# Stepwise editing of a nanobody against a bacterial NIPSNAP family protein

The target was a bacterial NIPSNAP family protein.

Target sequence: MTMLCIIRYEIDPFQRDAFKHYAEQWGRIIPRCGGHLVGYFLPWQGTNYVGWGLIALESLSAYETYQERLRQDPDAQKNFAFAHEKRFISKEERNFVEVVDGTFDIPAMKP

Starting nanobody (VHH), numbered sequentially along the chain: QVQLQESGGGLVQAGGSLRLSCAAAGRTSSLNSIGWFRQAPGKEREFVGTMNWGSGFTYYADSVKGRFIISRDNAKNTVYLQMNSLKPEDTAVYYCAASLLFILREEDVAYWGQGTQVTVSS

The two are predicted to dock like this:
Amino acid sequence: MTMLCIIRYEIDPFQRDAFKHYAEQWGRIIPRCGGHLVGYFLPWQGTNYVGWGLIALESLSAYETYQERLRQDPDAQKNFAFAHEKRFISKEERNFVEVVDGTFDIPAMKP
Amino acid sequence: QVQLQESGGGLVQAGGSLRLSCAAAGRTSSLNSIGWFRQAPGKEREFVGTMNWGSGFTYYADSVKGRFIISRDNAKNTVYLQMNSLKPEDTAVYYCAASLLFILREEDVAYWGQGTQVTVSS
Repeated sequence: MTMLCIIRYEIDPFQRDAFKHYAEQWGRIIPRCGGHLVGYFLPWQGTNYVGWGLIALESLSAYETYQERLRQDPDAQKNFAFAHEKRFISKEERNFVEVVDGTFDIPAMKP
Repeated sequence: QVQLQESGGGLVQAGGSLRLSCAAAGRTSSLNSIGWFRQAPGKEREFVGTMNWGSGFTYYADSVKGRFIISRDNAKNTVYLQMNSLKPEDTAVYYCAASLLFILREEDVAYWGQGTQVTVSS
């Protein structure tokens, strides 16, 4: 069963660039800790304060293993501290959803 | 409503260890952060450390980094403060605190525990 961890962030719209930097760090850290990062997404149209992070996983046990590696990673600790110190995130919501087979197919993106 | 109940305070010699517990009951799904403050006699209450409710990441005051560890059990409704290498200046009433916001600041605390006394003797 493929599952997706969907993180909804409420961010300070005046600190959009700080959230972007935060997301860029996760782009490097999450994969090395075993997370399958789908992406981080900045507000574009609609709100000016809602961002998203999406991580795919094989199971809840895989999520727990990934989270433990992440918490032990010095750069992950530093990135969390950065967010705490700069205060650009006011709230986060984590939702875990089951992927419907045949609907999770994202074409490869080139640099 | 969320109710927070601390336990585990007491008297310990300098250099010793003590583990505090904070049991959270009620509608905990709305929490974003949970953690600890402390207040020594005659001083203002100060931040000790916090755990993000969703991710489990922790953040500590400089005065306790490396000595104090916040953890959460598998039930996810009890948070611990493991205090190692205790010093006399760690003597205080320790309060469990929770917020609906990502950052655990004293002014944003939605729920407080009653406090538990920790005394570190020389």

All structures and outcomes described here were predicted by a structural model and have not been verified by experiment.

## 1. Candidate G54V/L101G

The complex with the binder bearing G54V/L101G was predicted to be far looser than with the starting design, which remained the baseline. Binder Gly54, in CDR2, had only grazed target Tyr63, Glu92 and Arg94, and binder Leu101, in CDR3, had just reached target Ser90. The candidate could not be placed reliably on the target. A branched valine may have crowded the space beside CDR2, or the new glycine may have loosened CDR3.

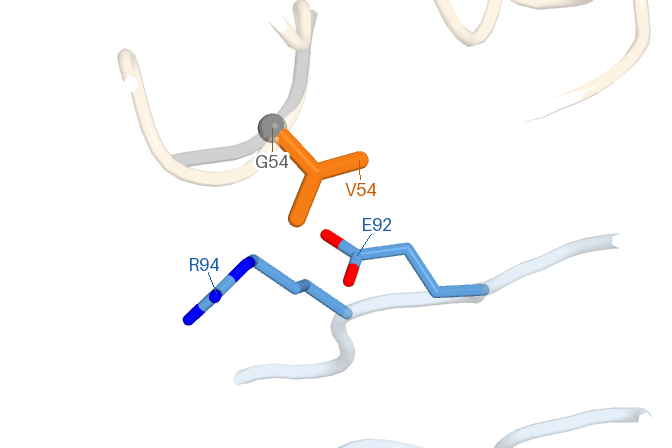
G54V overlaid on the baseline pose, with the old residue in gray, the new side chain in orange and target Glu92 and Arg94 in blue. Each close-up shows one of several predicted models, with close polar atoms joined by dashes; the discussion ignores those that don't recur across predictions.

## 2. Candidate F57L/L101R

In the F57L/L101R variant, predicted recognition of the target improved, and this candidate became the baseline. Binder Phe57, in CDR2, had rested against target Trp26, Leu70, Arg71, Ala76, Gln77 and Phe80. Leucine kept all of these except Arg71, so a smaller aliphatic side chain could cover this largely nonpolar patch. Binder Arg101, like the leucine before it, only brushed target Ser90.

Elsewhere, binder Asn32 gained packing against target Glu92, and binder Ser55 lost its backbone hydrogen bond to target Arg71. These shifts did not clearly explain the gain, and neither edit could be credited alone.

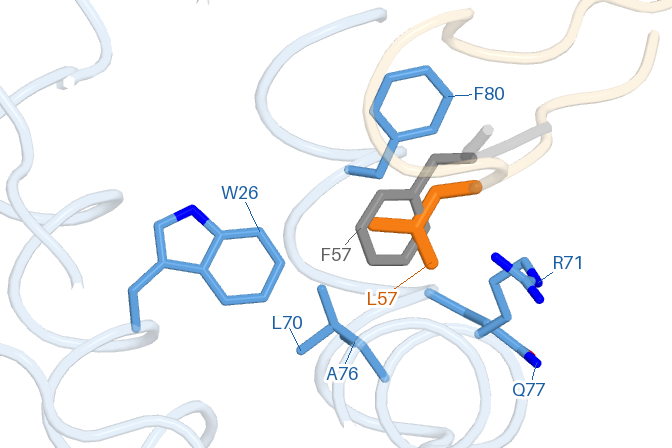
F57L with target Trp26, Leu70, Arg71, Ala76, Gln77 and Phe80.

## 3. Candidate G54W/F102S

Predicted affinity for the G54W/F102S variant fell sharply, and the edits were discarded. In the baseline, the backbone of binder Gly54 hydrogen-bonded to target Gln67. Binder Phe102, in CDR3, lay against target Phe80, Ala83, Ile89, Ser90 and Glu92 and formed a backbone-to-backbone hydrogen bond with that serine. No dependable binding mode emerged for the candidate. Serine probably could not fill the space left by the ring, and tryptophan may have been too bulky at position 54.

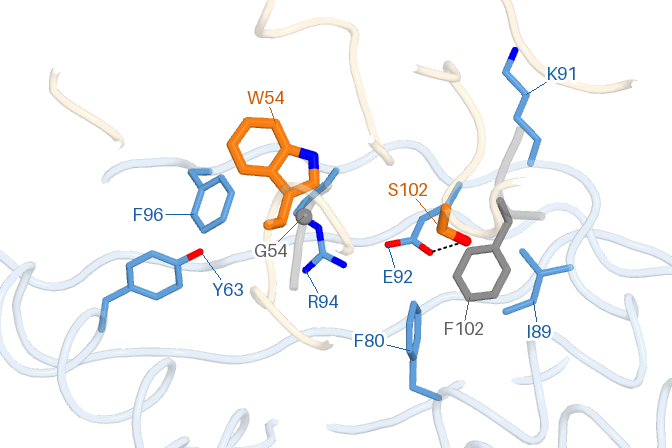
G54W/F102S with target Tyr63, Phe80, Ile89, Glu92 and Arg94.

## 4. Candidate N32H/F102Y

Following N32H/F102Y, modelled binding was greatly reduced, and the baseline was kept. Binder Asn32, in CDR1, had packed against target Glu92 and hydrogen-bonded to its backbone, while binder Phe102 sat beside target Phe80, Ala83 and Ile89. The candidate's position was too uncertain to assign new contacts. Histidine may have failed to reproduce the amide's hydrogen-bond geometry, or the tyrosine hydroxyl may have fitted poorly in a mostly nonpolar site.

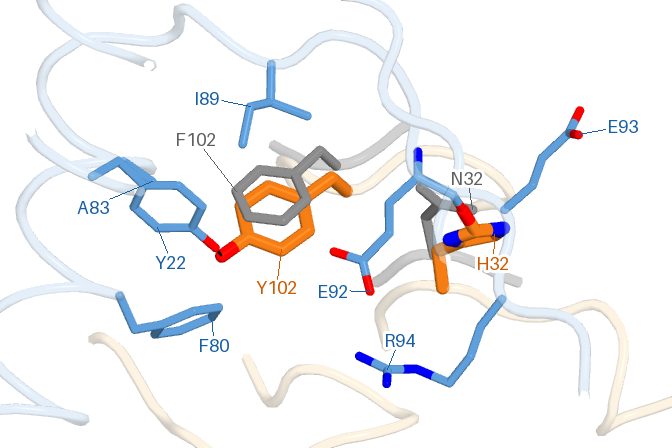
N32H/F102Y with target Tyr22, Phe80, Ala83, Ile89 and Glu92.

## 5. Candidate N52R

The binder bearing N52R was expected to form a much looser complex than the baseline and was set aside. Binder Asn52, in CDR2, had contacted target Phe80 and hydrogen-bonded to target Glu92. Arginine could in principle pair with that glutamate, but the model found no convincing arrangement. Its length, or its positive charge near target Arg94, may have been unsuitable where a short amide had fitted.

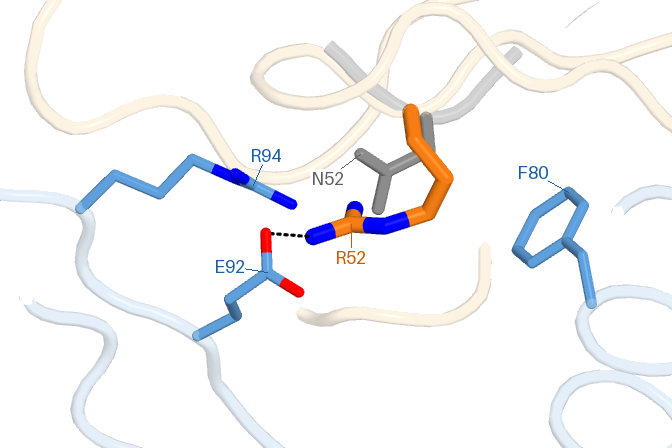
N52R with target Phe80, Glu92 and Arg94.

## 6. Candidate I103F/L104Y

In the I103F/L104Y variant, computed recognition of the target was far poorer than in the baseline, and neither edit was retained. In CDR3, binder Ile103 had leaned on target His84 and Arg87, whereas binder Leu104 made only marginal contact with the histidine. The candidate gave no trustworthy complex. Adding aromatic rings directly after binder Phe102 may have overcrowded the loop.

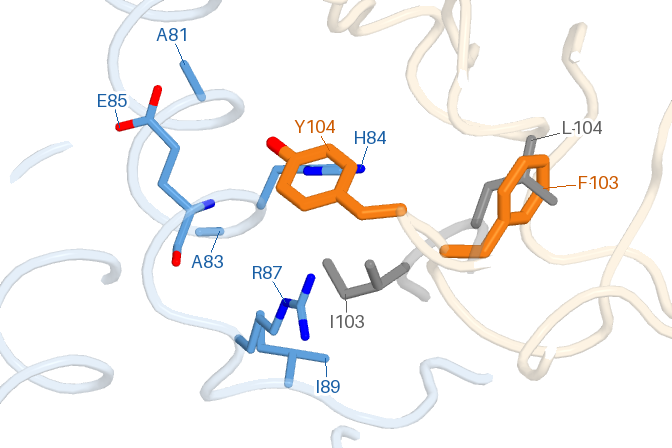
I103F/L104Y overlaid on the baseline pose, with target Ala83, His84, Glu85, Arg87 and Ile89.

## 7. Candidate L100R

Predicted affinity for the L100R variant stayed about the same, and the baseline was unchanged. Leucine and arginine at this CDR3 position both merely skirted target Lys91. The side chain seemed peripheral enough to accept a positive charge even near a lysine.

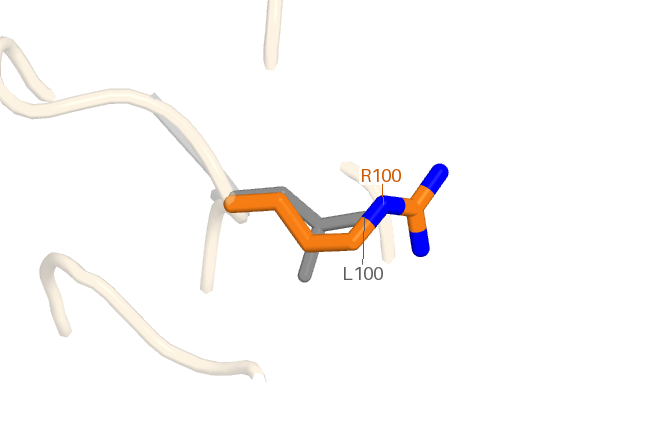
L100R, with no target residue close enough to be drawn.

## 8. Candidate Y59N

Following Y59N, predicted binding was strongly reduced, and the edit was dropped. Binder Tyr59, in CDR2, had stretched along a target helix, covering Phe80, Ala81, His84 and Glu85 and hydrogen-bonding to the glutamate. Asparagine reached only target Phe80 and His84. Because this edit was made alone, the lost packing and hydrogen bond were the likely cause.

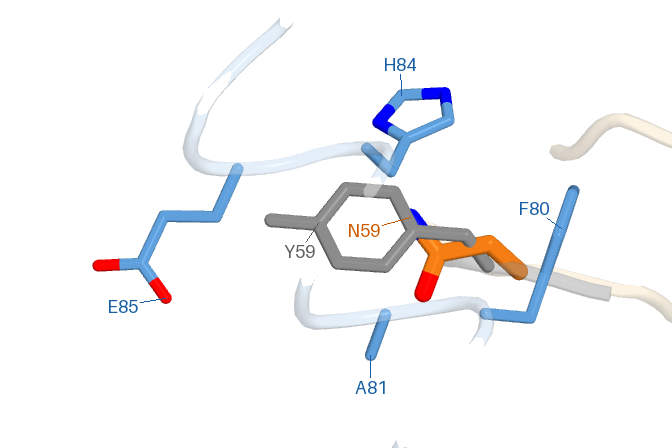
Y59N with target Phe80, Ala81, His84 and Glu85.

## 9. Candidate L100M/F102Y

With L100M/F102Y, the modelled complex was far looser than the baseline complex, and the pair was not kept. Binder Met100 remained at the fringe of target Lys91. Binder Tyr102 preserved the phenylalanine's packing and backbone bond and added a hydrogen bond to target Tyr22, so the contacts did not explain the loss. Since position 100 had tolerated arginine, the tyrosine was the likelier cause, perhaps because burying its hydroxyl cost more than the new bond returned.

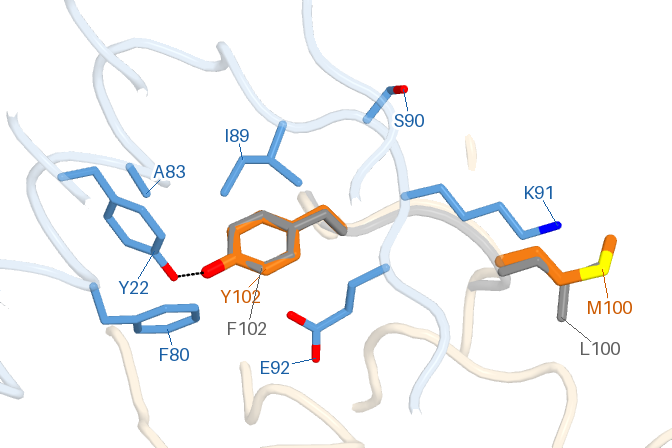
L100M/F102Y with target Tyr22, Phe80, Ile89, Ser90 and Lys91.

## 10. Candidate I103T

In the I103T variant, recognition of the target was predicted to improve, and the edit joined F57L/L101R in the baseline. Binder Thr103 kept the isoleucine's contact with target His84 but no longer reached target Arg87. The same histidine gained packing from binder Thr50 and a hydrogen bond from the backbone of binder Leu104. A smaller, more polar side chain may have suited this polar surface and let the loop settle against the histidine.

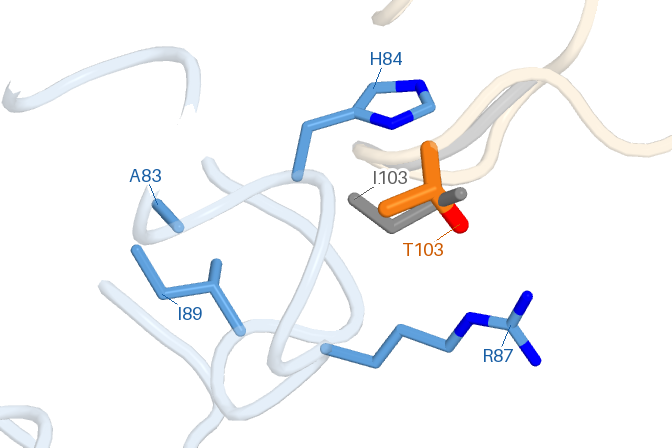
I103T with target Ala83, His84, Arg87 and Ile89.

## 11. Candidate G54L/Y59P

Predicted affinity for the G54L/Y59P variant dropped steeply, and the baseline stood. Binder Gly54 had lightly touched target Tyr63, Gln67, Glu92 and Arg94, and binder Tyr59 had covered the target helix from Phe80 to Glu85. The model could not settle on a bound orientation. Proline lacks both the aromatic ring and a backbone hydrogen-bond donor, and leucine may have added crowding at position 54.

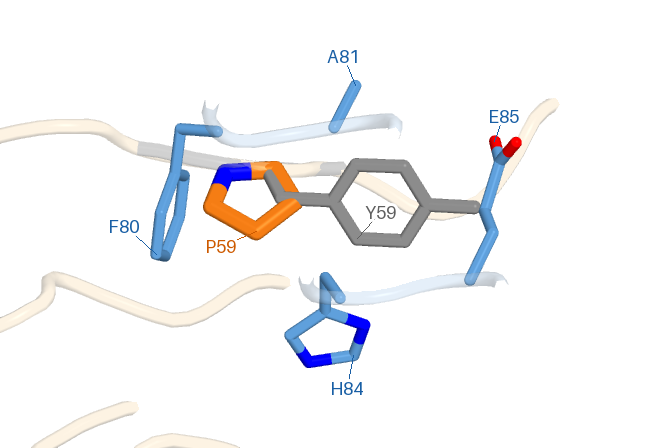
Y59P overlaid on the baseline pose, with target Phe80, Ala81, His84 and Glu85.

## 12. Candidate S55I/L57N

Following S55I/L57N, computed binding was much weaker, and both CDR2 edits were rejected. In the baseline, the backbone of binder Ser55 was again hydrogen-bonded to target Arg71, and binder Leu57 lay on target Trp26, Ala76, Gln77 and Phe80. The candidate's contacts could not be established. A polar amide was probably a poor match for that hydrophobic patch, although the branched isoleucine may also have disturbed the loop.

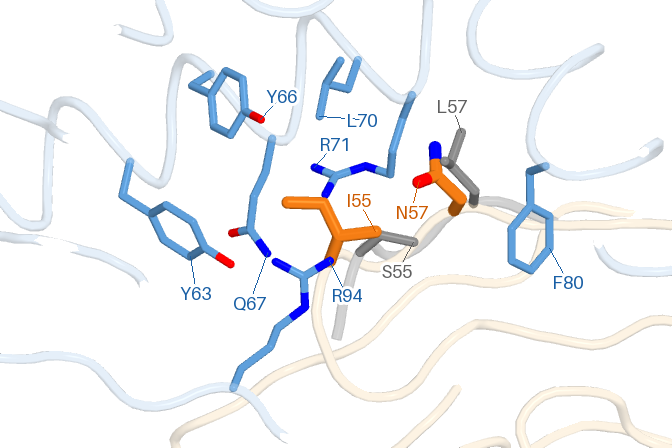
S55I/L57N with target Tyr63, Gln67, Leu70, Arg71 and Phe80.

## 13. Candidate Y59L/F102H

The binder bearing Y59L/F102H was predicted to hold the target far more loosely than the baseline and was not carried forward. Binder Leu59 still met target Phe80, Ala81 and His84 but lost both packing and the hydrogen bond with target Glu85. Binder His102 kept target Phe80, Ala83 and Ile89 and the backbone bond, but no longer packed against target Ser90 or Glu92.

Binder Thr50, Asn52 and Leu57 also lost interactions, with target His84, Glu92 and Gln77 respectively. New hydrogen bonds from binder Ser55 and Arg105, and a salt bridge from binder Asp108 to target Arg87, apparently did not make up for the thinner coverage.

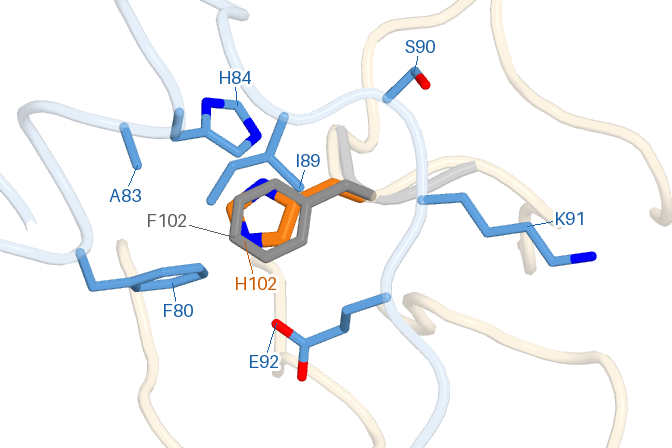
F102H with target Phe80, Ala83, Ile89, Ser90 and Glu92.

## 14. Candidate N32H/T103F

In the N32H/T103F variant, modelled recognition was much poorer, leaving the baseline in place. Binder Asn32 had rested on target Lys91 and Glu92, bonding to the latter's backbone, and binder Thr103 had contacted target His84. No reliable pose was obtained. Histidine at 32 and phenylalanine at 103 had each appeared in an earlier unfavorable pair, so either larger side chain might have been responsible.

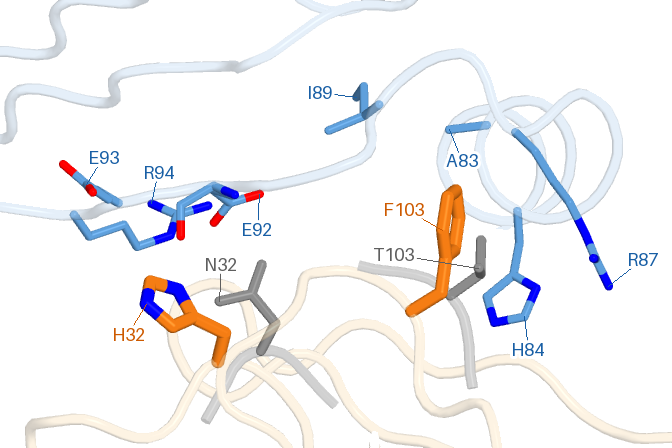
N32H/T103F with target His84, Arg87, Ile89 and Glu92.

## 15. Candidate Y59K

Predicted affinity for the Y59K variant went far down, and tyrosine was retained. Lysine might have formed a salt bridge with target Glu85, but the binding geometry was left unresolved. A flexible, charged chain was probably no substitute for a flat ring lying across target Phe80, Ala81 and His84.

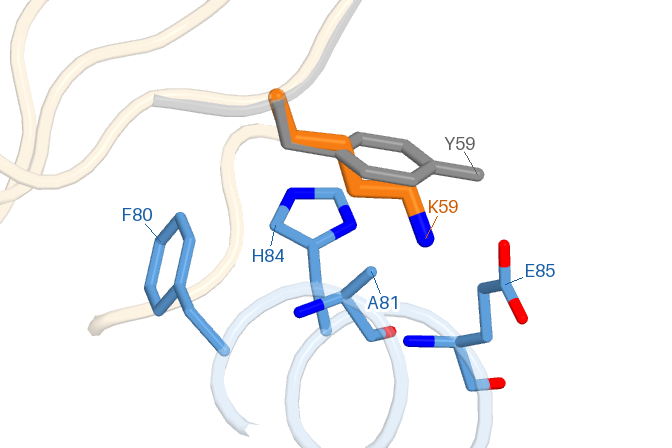
Y59K overlaid on the baseline pose, with target Phe80, Ala81, His84 and Glu85.

## 16. Candidate G54A/F102W

Following G54A/F102W, predicted binding was reduced, and the edits were not adopted. Binder Ala54 packed against target Arg94, which glycine had only grazed. Binder Trp102 kept the phenylalanine's contacts, extended to target His84 and Lys91, and hydrogen-bonded to target Glu92. However, the hydrogen bonds from binder Asn52 to target Glu92 and from binder Leu104 to target His84 disappeared. The larger residues may have gained their contacts at their neighbors' expense.

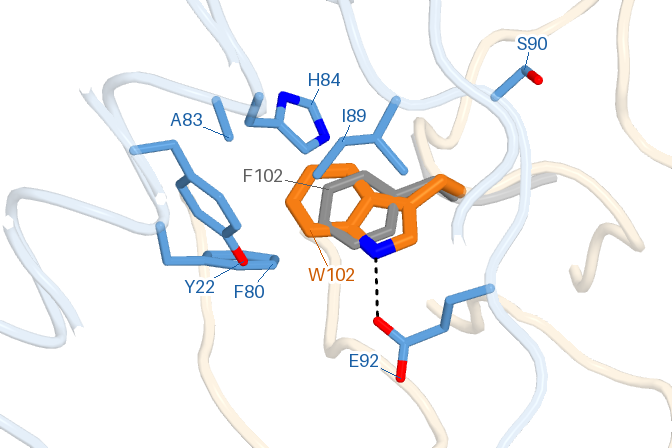
F102W with target Phe80, His84, Ile89, Ser90 and Glu92.

## 17. Candidate L100W/T103L

With L100W/T103L, the complex was expected to be much looser, and the baseline was kept. Binder Trp100 scarcely reached target Lys91, while binder Leu103 contacted target Arg87 as well as His84, as isoleucine once had. The hydrogen bonds from binder Leu104 to target His84 and from binder Asn52 to target Glu92 were lost, as was the packing of binder Asn32 on target Lys91. This was consistent with hydrophobic bulk being unfavorable at position 103, though tryptophan could have contributed.

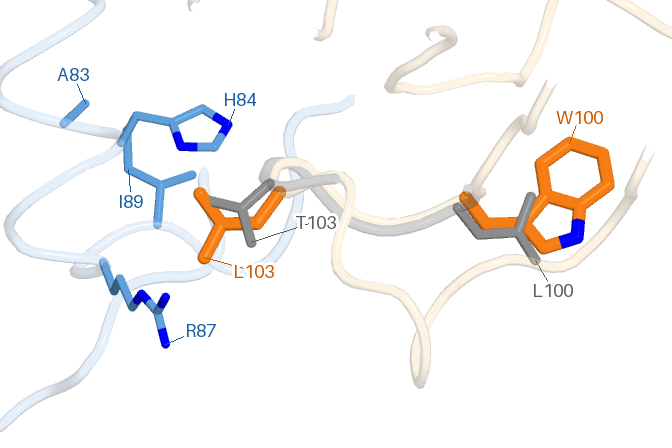
L100W/T103L with target Ala83, His84, Arg87 and Ile89.

## 18. Candidate G54N/S55Y

In the G54N/S55Y variant, predicted recognition was poorer than in the baseline, and the pair was discarded. Binder Asn54 gained a backbone hydrogen bond to target Gln67 and packing on target Arg94. Binder Tyr55 kept the backbone bond to target Arg71 and added packing and a hydrogen bond with target Glu92, while binder Phe102 lost its packing against target Ser90. The contacts did not readily account for the decline; the loop may have depended on glycine's backbone freedom.

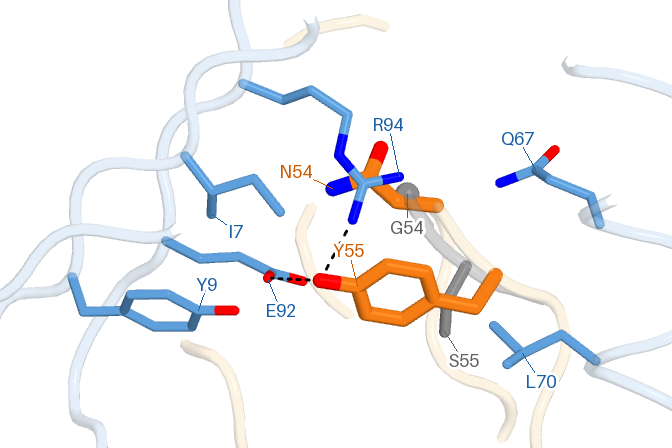
G54N/S55Y with target Gln67, Leu70, Glu92 and Arg94.

## 19. Candidate L100R/T103D

Predicted affinity for the L100R/T103D variant went up, and this candidate became the baseline. Binder Asp103 kept the threonine's contact with target His84 and added packing and a salt bridge with target Arg87. Binder Arg100 only skimmed target Ser90 and Lys91. Because L100R alone had been neutral on an earlier baseline, the aspartate was the more probable source of the gain.

Binder Leu57 regained target Leu70, and binder Arg101 settled against target Ser90, though near the like-charged target Arg87. Packing was lost between binder Thr50 and target His84 and between binder Phe102 and target Ser90.

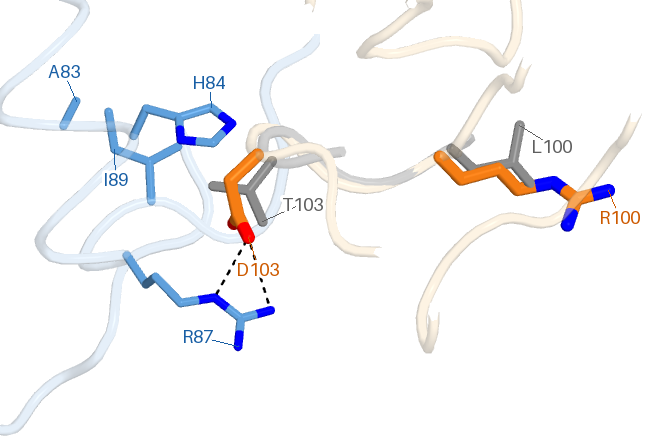
L100R/T103D with target Ala83, His84, Arg87 and Ile89.

## Final design and the target's preferences

The best design carried F57L/L100R/L101R/I103D relative to the start. It was predicted to bind far better than the starting nanobody, and its interface was modelled with confidence.

Final sequence: QVQLQESGGGLVQAGGSLRLSCAAAGRTSSLNSIGWFRQAPGKEREFVGTMNWGSGLTYYADSVKGRFIISRDNAKNTVYLQMNSLKPEDTAVYYCAASRRFDLREEDVAYWGQGTQVTVSS

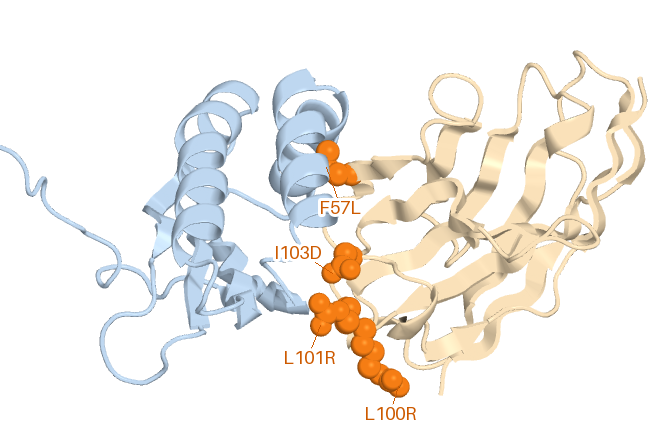
The final complex, with the target in pale blue, the binder in pale orange and the side chains that differ from the start as orange spheres.

The predictions favored a hydrophobic core of binder residues 57, 59 and 102 around target Phe80. Leucine suited position 57, facing target Trp26, Leu70 and Ala76. Position 59 favored tyrosine, which both covered the helix and hydrogen-bonded to target Glu85. Position 102 favored phenylalanine, beside target Ala83 and Ile89 and with its backbone bonded to target Ser90, although its replacements were tested only alongside other edits.

Around this core, the predictions favored short polar side chains: binder Asn32 and Asn52 at target Glu92, binder Ser55 with its backbone bond to target Arg71, and threonine or preferably aspartate at binder position 103. In the final model, binder Asp103 and Asp108 both formed salt bridges with target Arg87, and binder Leu104 and Arg105 hydrogen-bonded to target His84. The more peripheral binder positions 100 and 101 accepted arginine.

The binder edits most clearly disfavored were arginine at 52 and replacement of Tyr59. On the less direct evidence of paired edits, the predictions also argued against replacing Gly54 or Phe102, and against histidine at 32, bulky residues at 55, asparagine at 57 and large hydrophobic residues at 103.